The starting design is a 79-residue minibinder of three helices, modelled against a bacterial nickel superoxide dismutase. Its second helix lies along a largely helical face of the target and supplies most of the interface, while the first and third helices add contacts from the flanks. All structures here are computed, and the effect of each substitution is inferred from a predicted complex rather than measured.

Target sequence: MKEIISGFLNSNFDIETVSAHCDIPCKIYDPISAQIAVLTMIRIVDLIGELDTSDSASLESRAQFIRLVLQKEEHGLKVKEEIRVIWGDYFKTPQFESFPEIHDLTHSIMLECSKSKQNLSKDSTLKLLEKVNRFAEIFWLSKNVKVFRQVCPYPPQKELVYPDLK

Starting design: GHELRRLVRRARRQGRKWIRAIQRYERRGHKHEDEMMVYFYMAKAGAARRELLRKFPHSHEARRTVREIVQAIRDVLAQ

Structure prediction before any mutation:
């Protein structure tokens, strides 16, 4: 234990400057980034379930567990950020009038995302996906784009809302 | 401002959970399940640190917060 923690502190807690170049106003909004982040969380839960996490687990297996939990946490933060940006910056009065449920849905996404980050439950991440898919549906409908639902062609092979862009 | 304070509070909270997980592991005789919880909260604290420094790389408060967490973990490991 102590060696793993010390290695983590030296590699992942070093004080370093991280440059952020997010000052450009993009006005590019697509829920796919949030949908992929939730899919990644679901995939991570599956990968953790495939690890040897027993008391005989190798050092490599323990290190992989730590990396997967870290990545799940970061993707949960990305879901919240992407949804908050679309809700806060894309949706204006006309969209809110057409889809008043978006406010309660956005709040419930934040709550479910926080729940999914507190544990390794697959059920919680699946509920989060359902909510993010509904958000994606509302987004495309607000742009007068029809949607369809289809299982994504890659792991974890879950149903997504897709825009019908023909 | 508001975002800085929020991310600092989150990092400190995750740091405290990590410390408590280490202390529980020591108190309960080094049980495997407690060790896995140490790693779980370690990863969450690492994510909290990354987000804080990504958004506020030059903030004295952000950098101080990260240093305090590192020192607190080193102190609990030295016991």
């Amino acid at each position: 234990m102590k060696e793993i923690i010390s290695g983590f502190l030296n590699s992942n807690f070093d004080i370093e400057t991280v440059s952020a170049h997010c000052d450009i106003p993009c006005k590019i909004y697509d829920p796919i980034s949030a949908q992929i982040a939730v899919l990644t969380m679901i995939r991570i839960v599956d990968l953790i379930g495939e690890l040897d996490t027993s008391d005989s687990a190798s050092l490599e297996s323990r290190a992989q567990f730590i990396r997967l939990v870290l990545q799940k946490e970061e993707h949960g933060l990305k879901v919240k950020e992407e949804i908050r940006v679309i809700w806060g910056d894309y949706f204006k009065t006309p969209q809110f009038e057409s889809f008043p449920e978006i406010h309660d849905l956005t709040h419930s996404i934040m709550l479910e995302c926080s729940k999914s980050k507190q544990n390794l439950s697959k059920d919680s991440t699946l509920k989060l996906l359902e909510k993010v898919n509904r958000f994606a549906e509302i987004f495309w409908l607000s742009k007068n784009v029809k949607v369809f639902r289809q299982v994504c062609p890659y792991p974890p092979q879950k149903e997504l809302v897709y825009p019908d862009l023909k | 401002g508001h975002e800085l304070r929020r991310l600092v509070r989150r990092a400190r909270r995750q740091g405290r959970k990590w410390i408590r997980a280490i202390q529980r592991y020591e108190r309960r005789g080094h049980k495997h399940e407690d060790e896995m919880m140490v790693y779980f909260y370690m990863a969450k604290a690492g994510a909290a640190r990354r987000e804080l420094l990504r958004k506020f790389p030059h903030s004295h408060e952000a950098r101080r917060t990260v240093r305090e967490i590192v020192q607190a973990i080193r102190d609990v490991l030295a016991q």

In the middle of the second helix, binder V38, Y39, M42 and A43 meet a nonpolar surface that includes target M1, I5, F8, F65, I66, V69 and L70. To either side, binder E35, K44, R50 and K55 form salt bridges with target R62, E73, E74 and E81, respectively. Each step alters the best binder so far, called the parent, and is judged against it.

The first step combines V38I, Y39N and A47F. In the parent, V38 rests on target M1 and I5, Y39 on target M1, I4, F65 and I66, and A47 on target E73. When these substitutions are made, predicted binding goes down sharply. The variant cannot be placed reliably on the target. Asparagine probably forfeits the broad packing of the tyrosine ring, and phenylalanine may be too large for position 47, but the three effects cannot be separated.

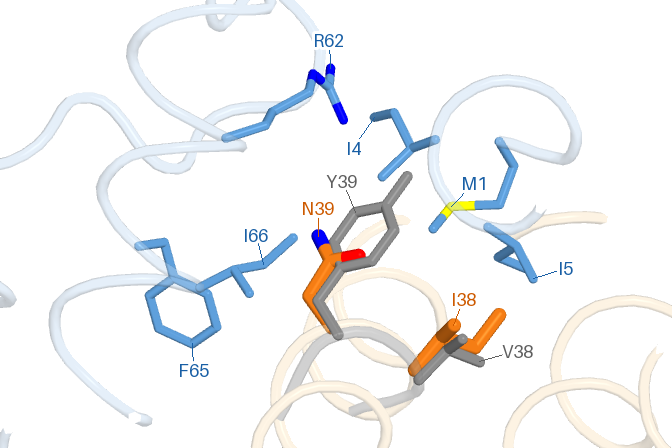
Binder substitutions Y39N and V38I are shown near target M1, I4, I5, F65 and I66, with old side chains in gray, new ones in orange and target residues in blue. Each close-up shows one of several predicted models, with close polar atoms joined by dashes; a bond that most other predictions lack is treated as absent in the text.

The next step introduces F40Y, A47V and L53D. Binder F40 lies against target V69, Q118 and L120, A47 meets target E73, and L53 only grazes target V18. Following these substitutions, the target is expected to be bound far worse than by the parent. No dependable arrangement of the complex emerges. A buried hydroxyl at 40, a branched side chain at 47 or a charge in place of leucine at 53 could each be responsible.

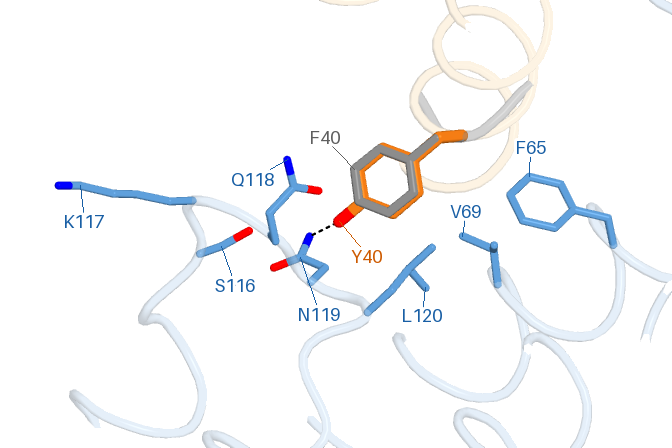
Binder F40Y is shown among target V69, K117, Q118, N119 and L120.

E51Y replaces a glutamate that leans on target L77 and lies near the like charge of target E81. When binding is modelled for this variant, the result is a gain over the parent. The tyrosine keeps the contact with target L77, and it likely helps by removing the repulsion while offering the leucine a less polar partner. E51Y is carried forward.

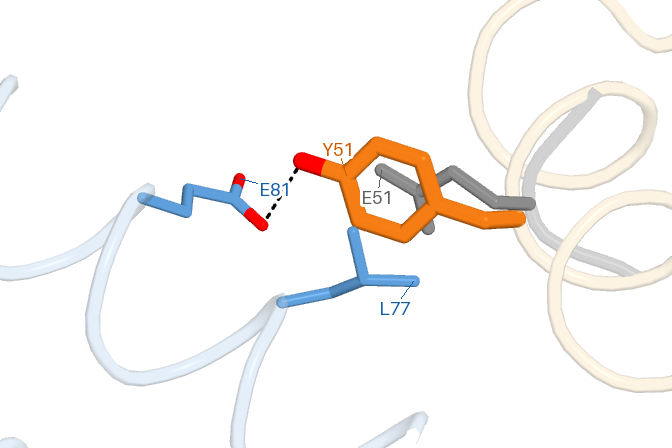
Binder E51Y is shown beside target L77 and E81.

Q14M alters a first-helix residue that has no consistent contact with the target. Computationally, the binder carrying it binds unfavorably compared with the parent. The methionine also finds no lasting partner, while elsewhere binder F40 gains a contact with target N119 and binder W18 loses one with target I5. These shifts do not clearly explain the loss.

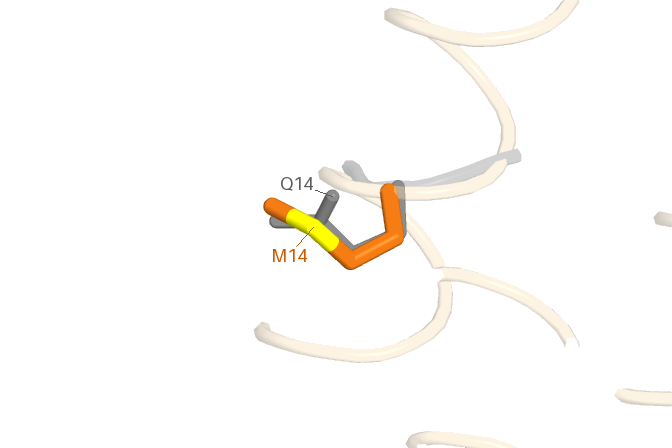
Binder Q14M is shown, with no target residue near enough to be drawn.

R50F exchanges an arginine that lies against target L70 and E74 and forms a salt bridge with the latter. With this substitution, predicted binding goes down. The phenylalanine makes no stable contact with the target. A long, flexible cation can both cover the leucine and reach the carboxylate, and a rigid, neutral ring apparently does neither.

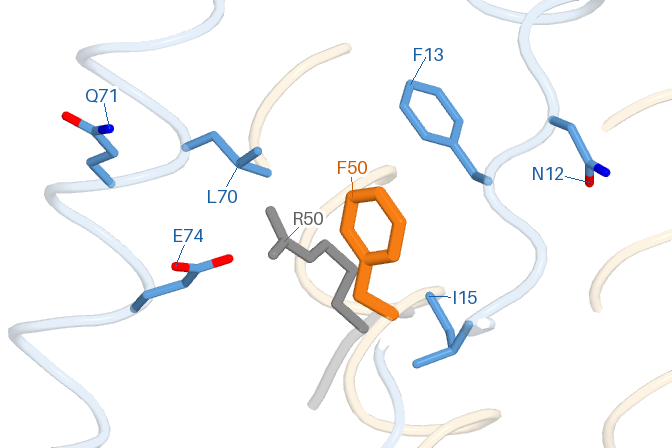
Binder R50F is shown with target F13, L70, Q71 and E74.

E35R reverses the charge of a residue that touches target M1 and pairs with target R62. After this substitution, the target is predicted to be bound much more weakly than by the parent. The model gives no trustworthy placement for the binder. The simplest inference is that an attractive ion pair has become a repulsion between two arginines.

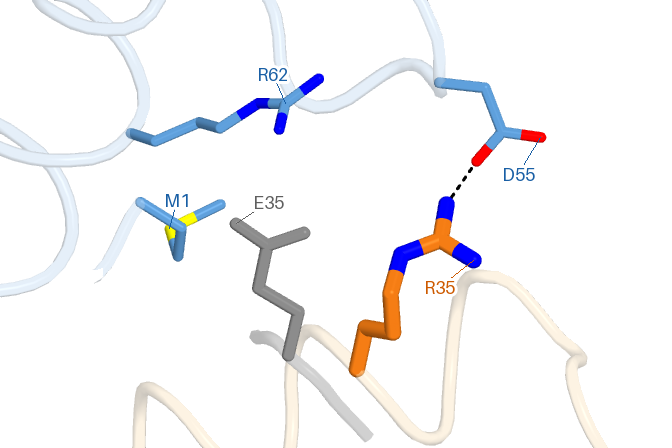
Binder E35R is shown with target M1, D55 and R62.

A43I enlarges an alanine nestled among target I66, V69 and L70. For this variant, computed binding shows a large loss relative to the parent. Its position on the target is too uncertain for contacts to be read. Although isoleucine suits nonpolar neighbors chemically, the helices probably approach too closely here to admit its branched bulk.

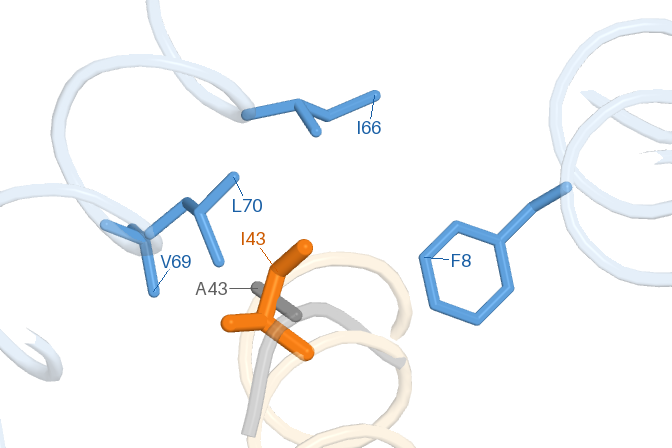
Binder A43I is shown among target F8, I66, V69 and L70.

R50M, Y51E and R74F are then made together. In the parent, R50 contacts target L70 and pairs with target E74, Y51 rests on target L77, and R74 donates a hydrogen bond to target N10. In the computation, this binder compares very unfavorably with the parent. No credible complex is obtained. Losing the salt bridge at 50 and restoring the glutamate at 51 would both be costly on the earlier evidence, while the share of R74F is unknown.

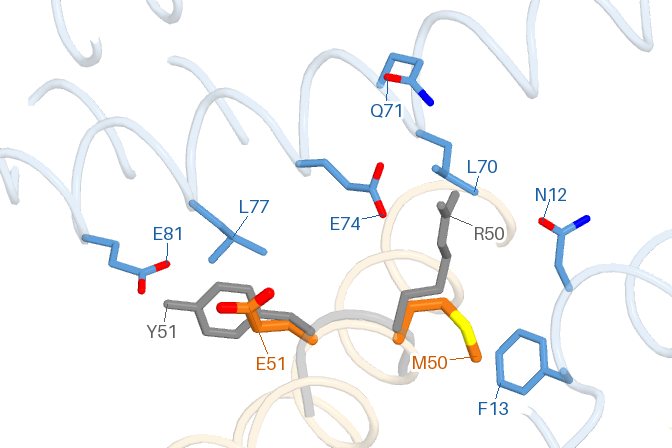
Binder R50M and Y51E are laid onto the earlier design's pose, near target L70, E74, L77 and E81.

Y51R puts a positive charge in place of the tyrosine that covers target L77. When it is made, predicted binding falls steeply. The arginine still reaches that leucine but now lies near the like charge of target K117. Elsewhere, binder R54 gains a salt bridge with target E74, and binder W18 loses its contact with target F13. With target E81 and K117 both within reach, position 51 seems to meet repulsion with either charge, which would explain the preference for neutral tyrosine.

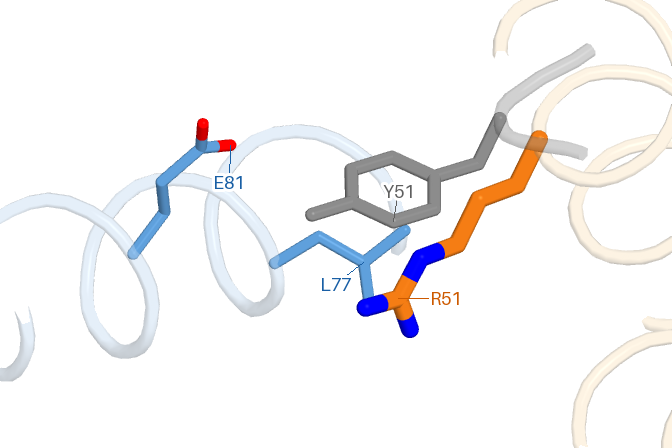
Binder Y51R is shown beside target L77 and E81.

I73L swaps a third-helix isoleucine, which touches target L9, for its isomer. Following this substitution, the target is expected to be bound far less well than by the parent. The binder no longer has a well-defined position, so contacts cannot explain so large an effect. Moving the branch point may disturb how the third helix fits against the target or the rest of the binder.

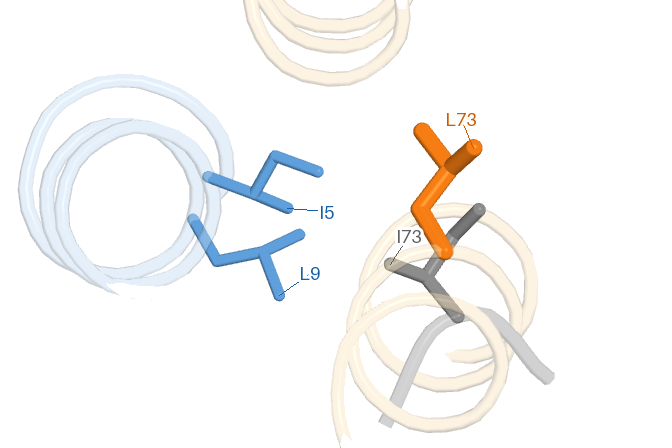
Binder I73L is laid onto the earlier design's pose, beside target I5 and L9.

K44R replaces a lysine that lies along target E73, forms a salt bridge with it and hydrogen-bonds to the backbone of target K117. Modelling the binding of this variant gives a gain over the parent. Arginine retains these interactions and also contacts target Q118, plausibly because its broad guanidinium group spans more of the site. Among other shifts, binder R10 pairs with target E73 and binder F40 reaches target N119, while binder W18 parts from target I5. K44R is carried forward.

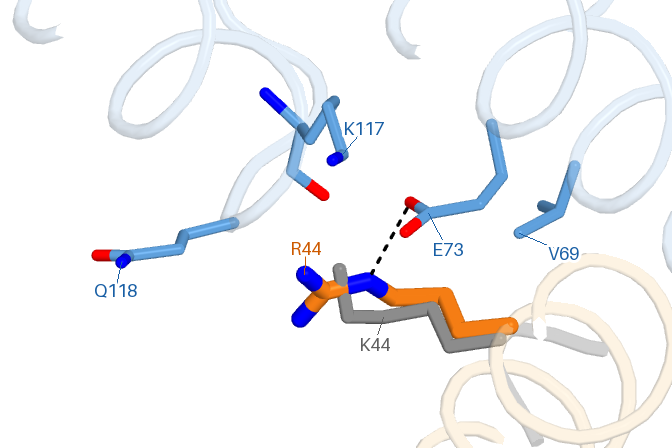
Binder K44R is shown with target V69, E73, K117 and Q118.

The following step joins A43V, R49V and R74F. Binder A43 sits among target I66, V69 and L70, R49 touches target N12 and F13 and hydrogen-bonds to the backbone of target N12 and D14, and R74 only brushes target L9 and N10. Computationally, the variant binds unfavorably compared with the parent. V43 loses target I66, V49 keeps only target F13, and F74 settles on target L9. Binder R10 also loses its salt bridge with target E73. A poorer fit at 43 would agree with the isoleucine result, though no single substitution can be blamed.

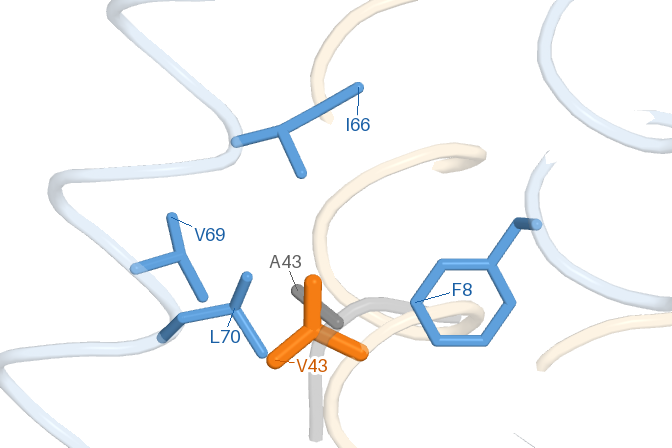
Binder A43V is shown among target F8, I66, V69 and L70.

G46A adds a methyl group where glycine scarcely reaches target F8, F13 and L70. With this substitution, predicted binding goes up. The alanine now rests against target F8. It probably fills a small nonpolar gap, and it may also steady the second helix, since alanine favors helical structure more than glycine does. G46A is carried forward.

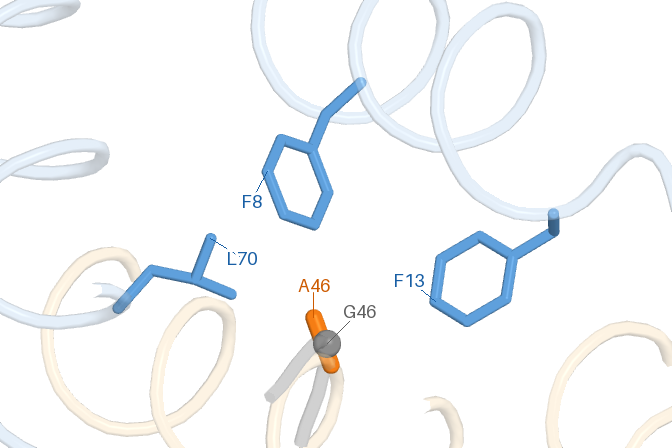
Binder G46A is shown with target F8, F13 and L70.

R10N, Q14L and R49Y come as a set. In the parent, R10 pairs with target E73 and touches target L77 but lies near the like charge of target K117, Q14 has no regular partner, and R49 rests on target F13. After these substitutions, the target is predicted to be bound better than by the parent. N10 makes no lasting contact, L14 grazes target E73, and Y49 stays on target F13. Binder A47 gains target L70, while binder E3 comes near the like charge of target E81. Relief of repulsion at 10 and aromatic packing at 49 are plausible contributors, but neither is tested alone. All three substitutions are carried forward.

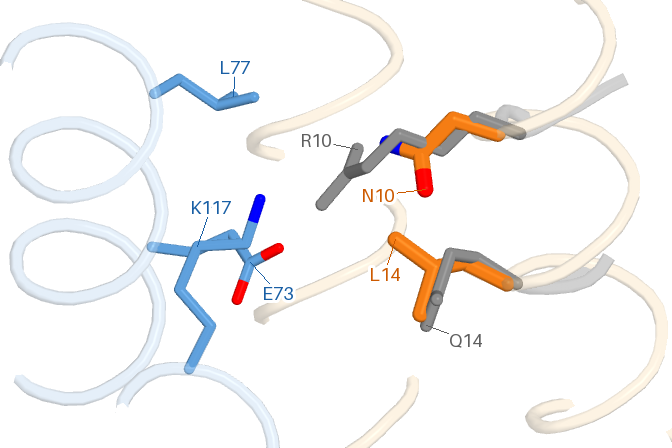
Binder R10N and Q14L are shown with target E73, L77 and K117.

R54E reverses the charge of a residue with no persistent target contact. When binding is computed for this variant, the result is approximate parity with the parent. The glutamate only skims target S19, which suggests that the position is too peripheral for its charge to matter much. The parent is retained.

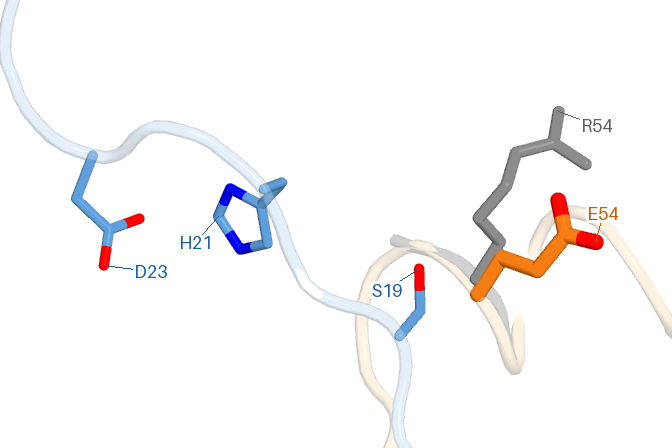
Binder R54E is shown near target S19, H21 and D23.

A47L enlarges an alanine lying against target L70, E73 and E74. In the model, the binder carrying it binds much less favorably than the parent. Leucine keeps those neighbors and adds target L77, but the salt bridge between binder R50 and target E74 disappears. The added bulk probably crowds a close junction, consistent with the poor showing of the combinations containing A47F and A47V.

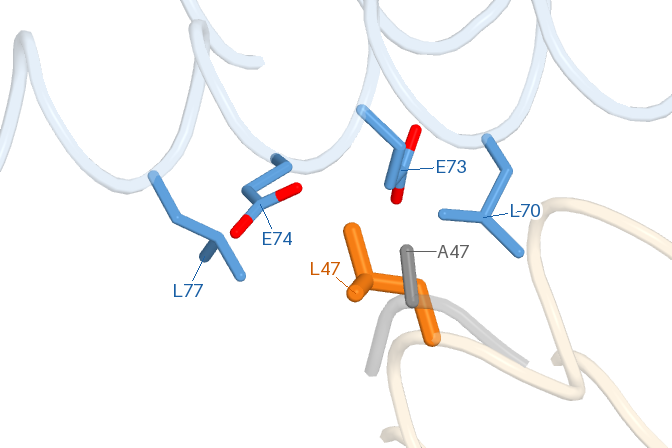
Binder A47L is shown among target L70, E73, E74 and L77.

The best design therefore carries R10N, Q14L, K44R, G46A, R49Y and E51Y. It is predicted to bind far better than the starting design, and its interface is modelled with confidence.

Final design: GHELRRLVRNARRLGRKWIRAIQRYERRGHKHEDEMMVYFYMARAAAAYRYLLRKFPHSHEARRTVREIVQAIRDVLAQ

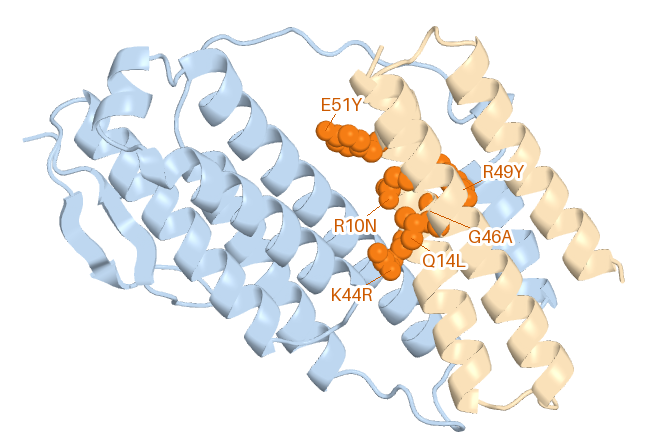
The whole final complex is shown with the target in pale blue, the binder in pale orange and the side chains that differ from the start as orange spheres.

Against this target, the predictions favor a closely fitting helix with a nonpolar center. Binder V38, Y39, F40 and M42 cover the surface around target M1, I5, F65, I66 and V69, while binder W18 and Y49 meet target F13. Where the helices come closest, alanine is preferred: it does better than glycine at binder position 46, and every variant with a larger residue at 43 or 47 fares worse.

Around that center, the predictions favor matched charges, with binder E35 facing target R62, binder R44 facing target E73 and binder R50 facing target E74. Binder position 51, over target L77 and within reach of both an acid and a base, is best served by a neutral aromatic side chain among those tried. They argue against adding bulk at 43 or 47, reversing the charge at 35, removing it at 50, placing either charge at 51, and assuming that leucine can stand in for the binder's isoleucine at 73.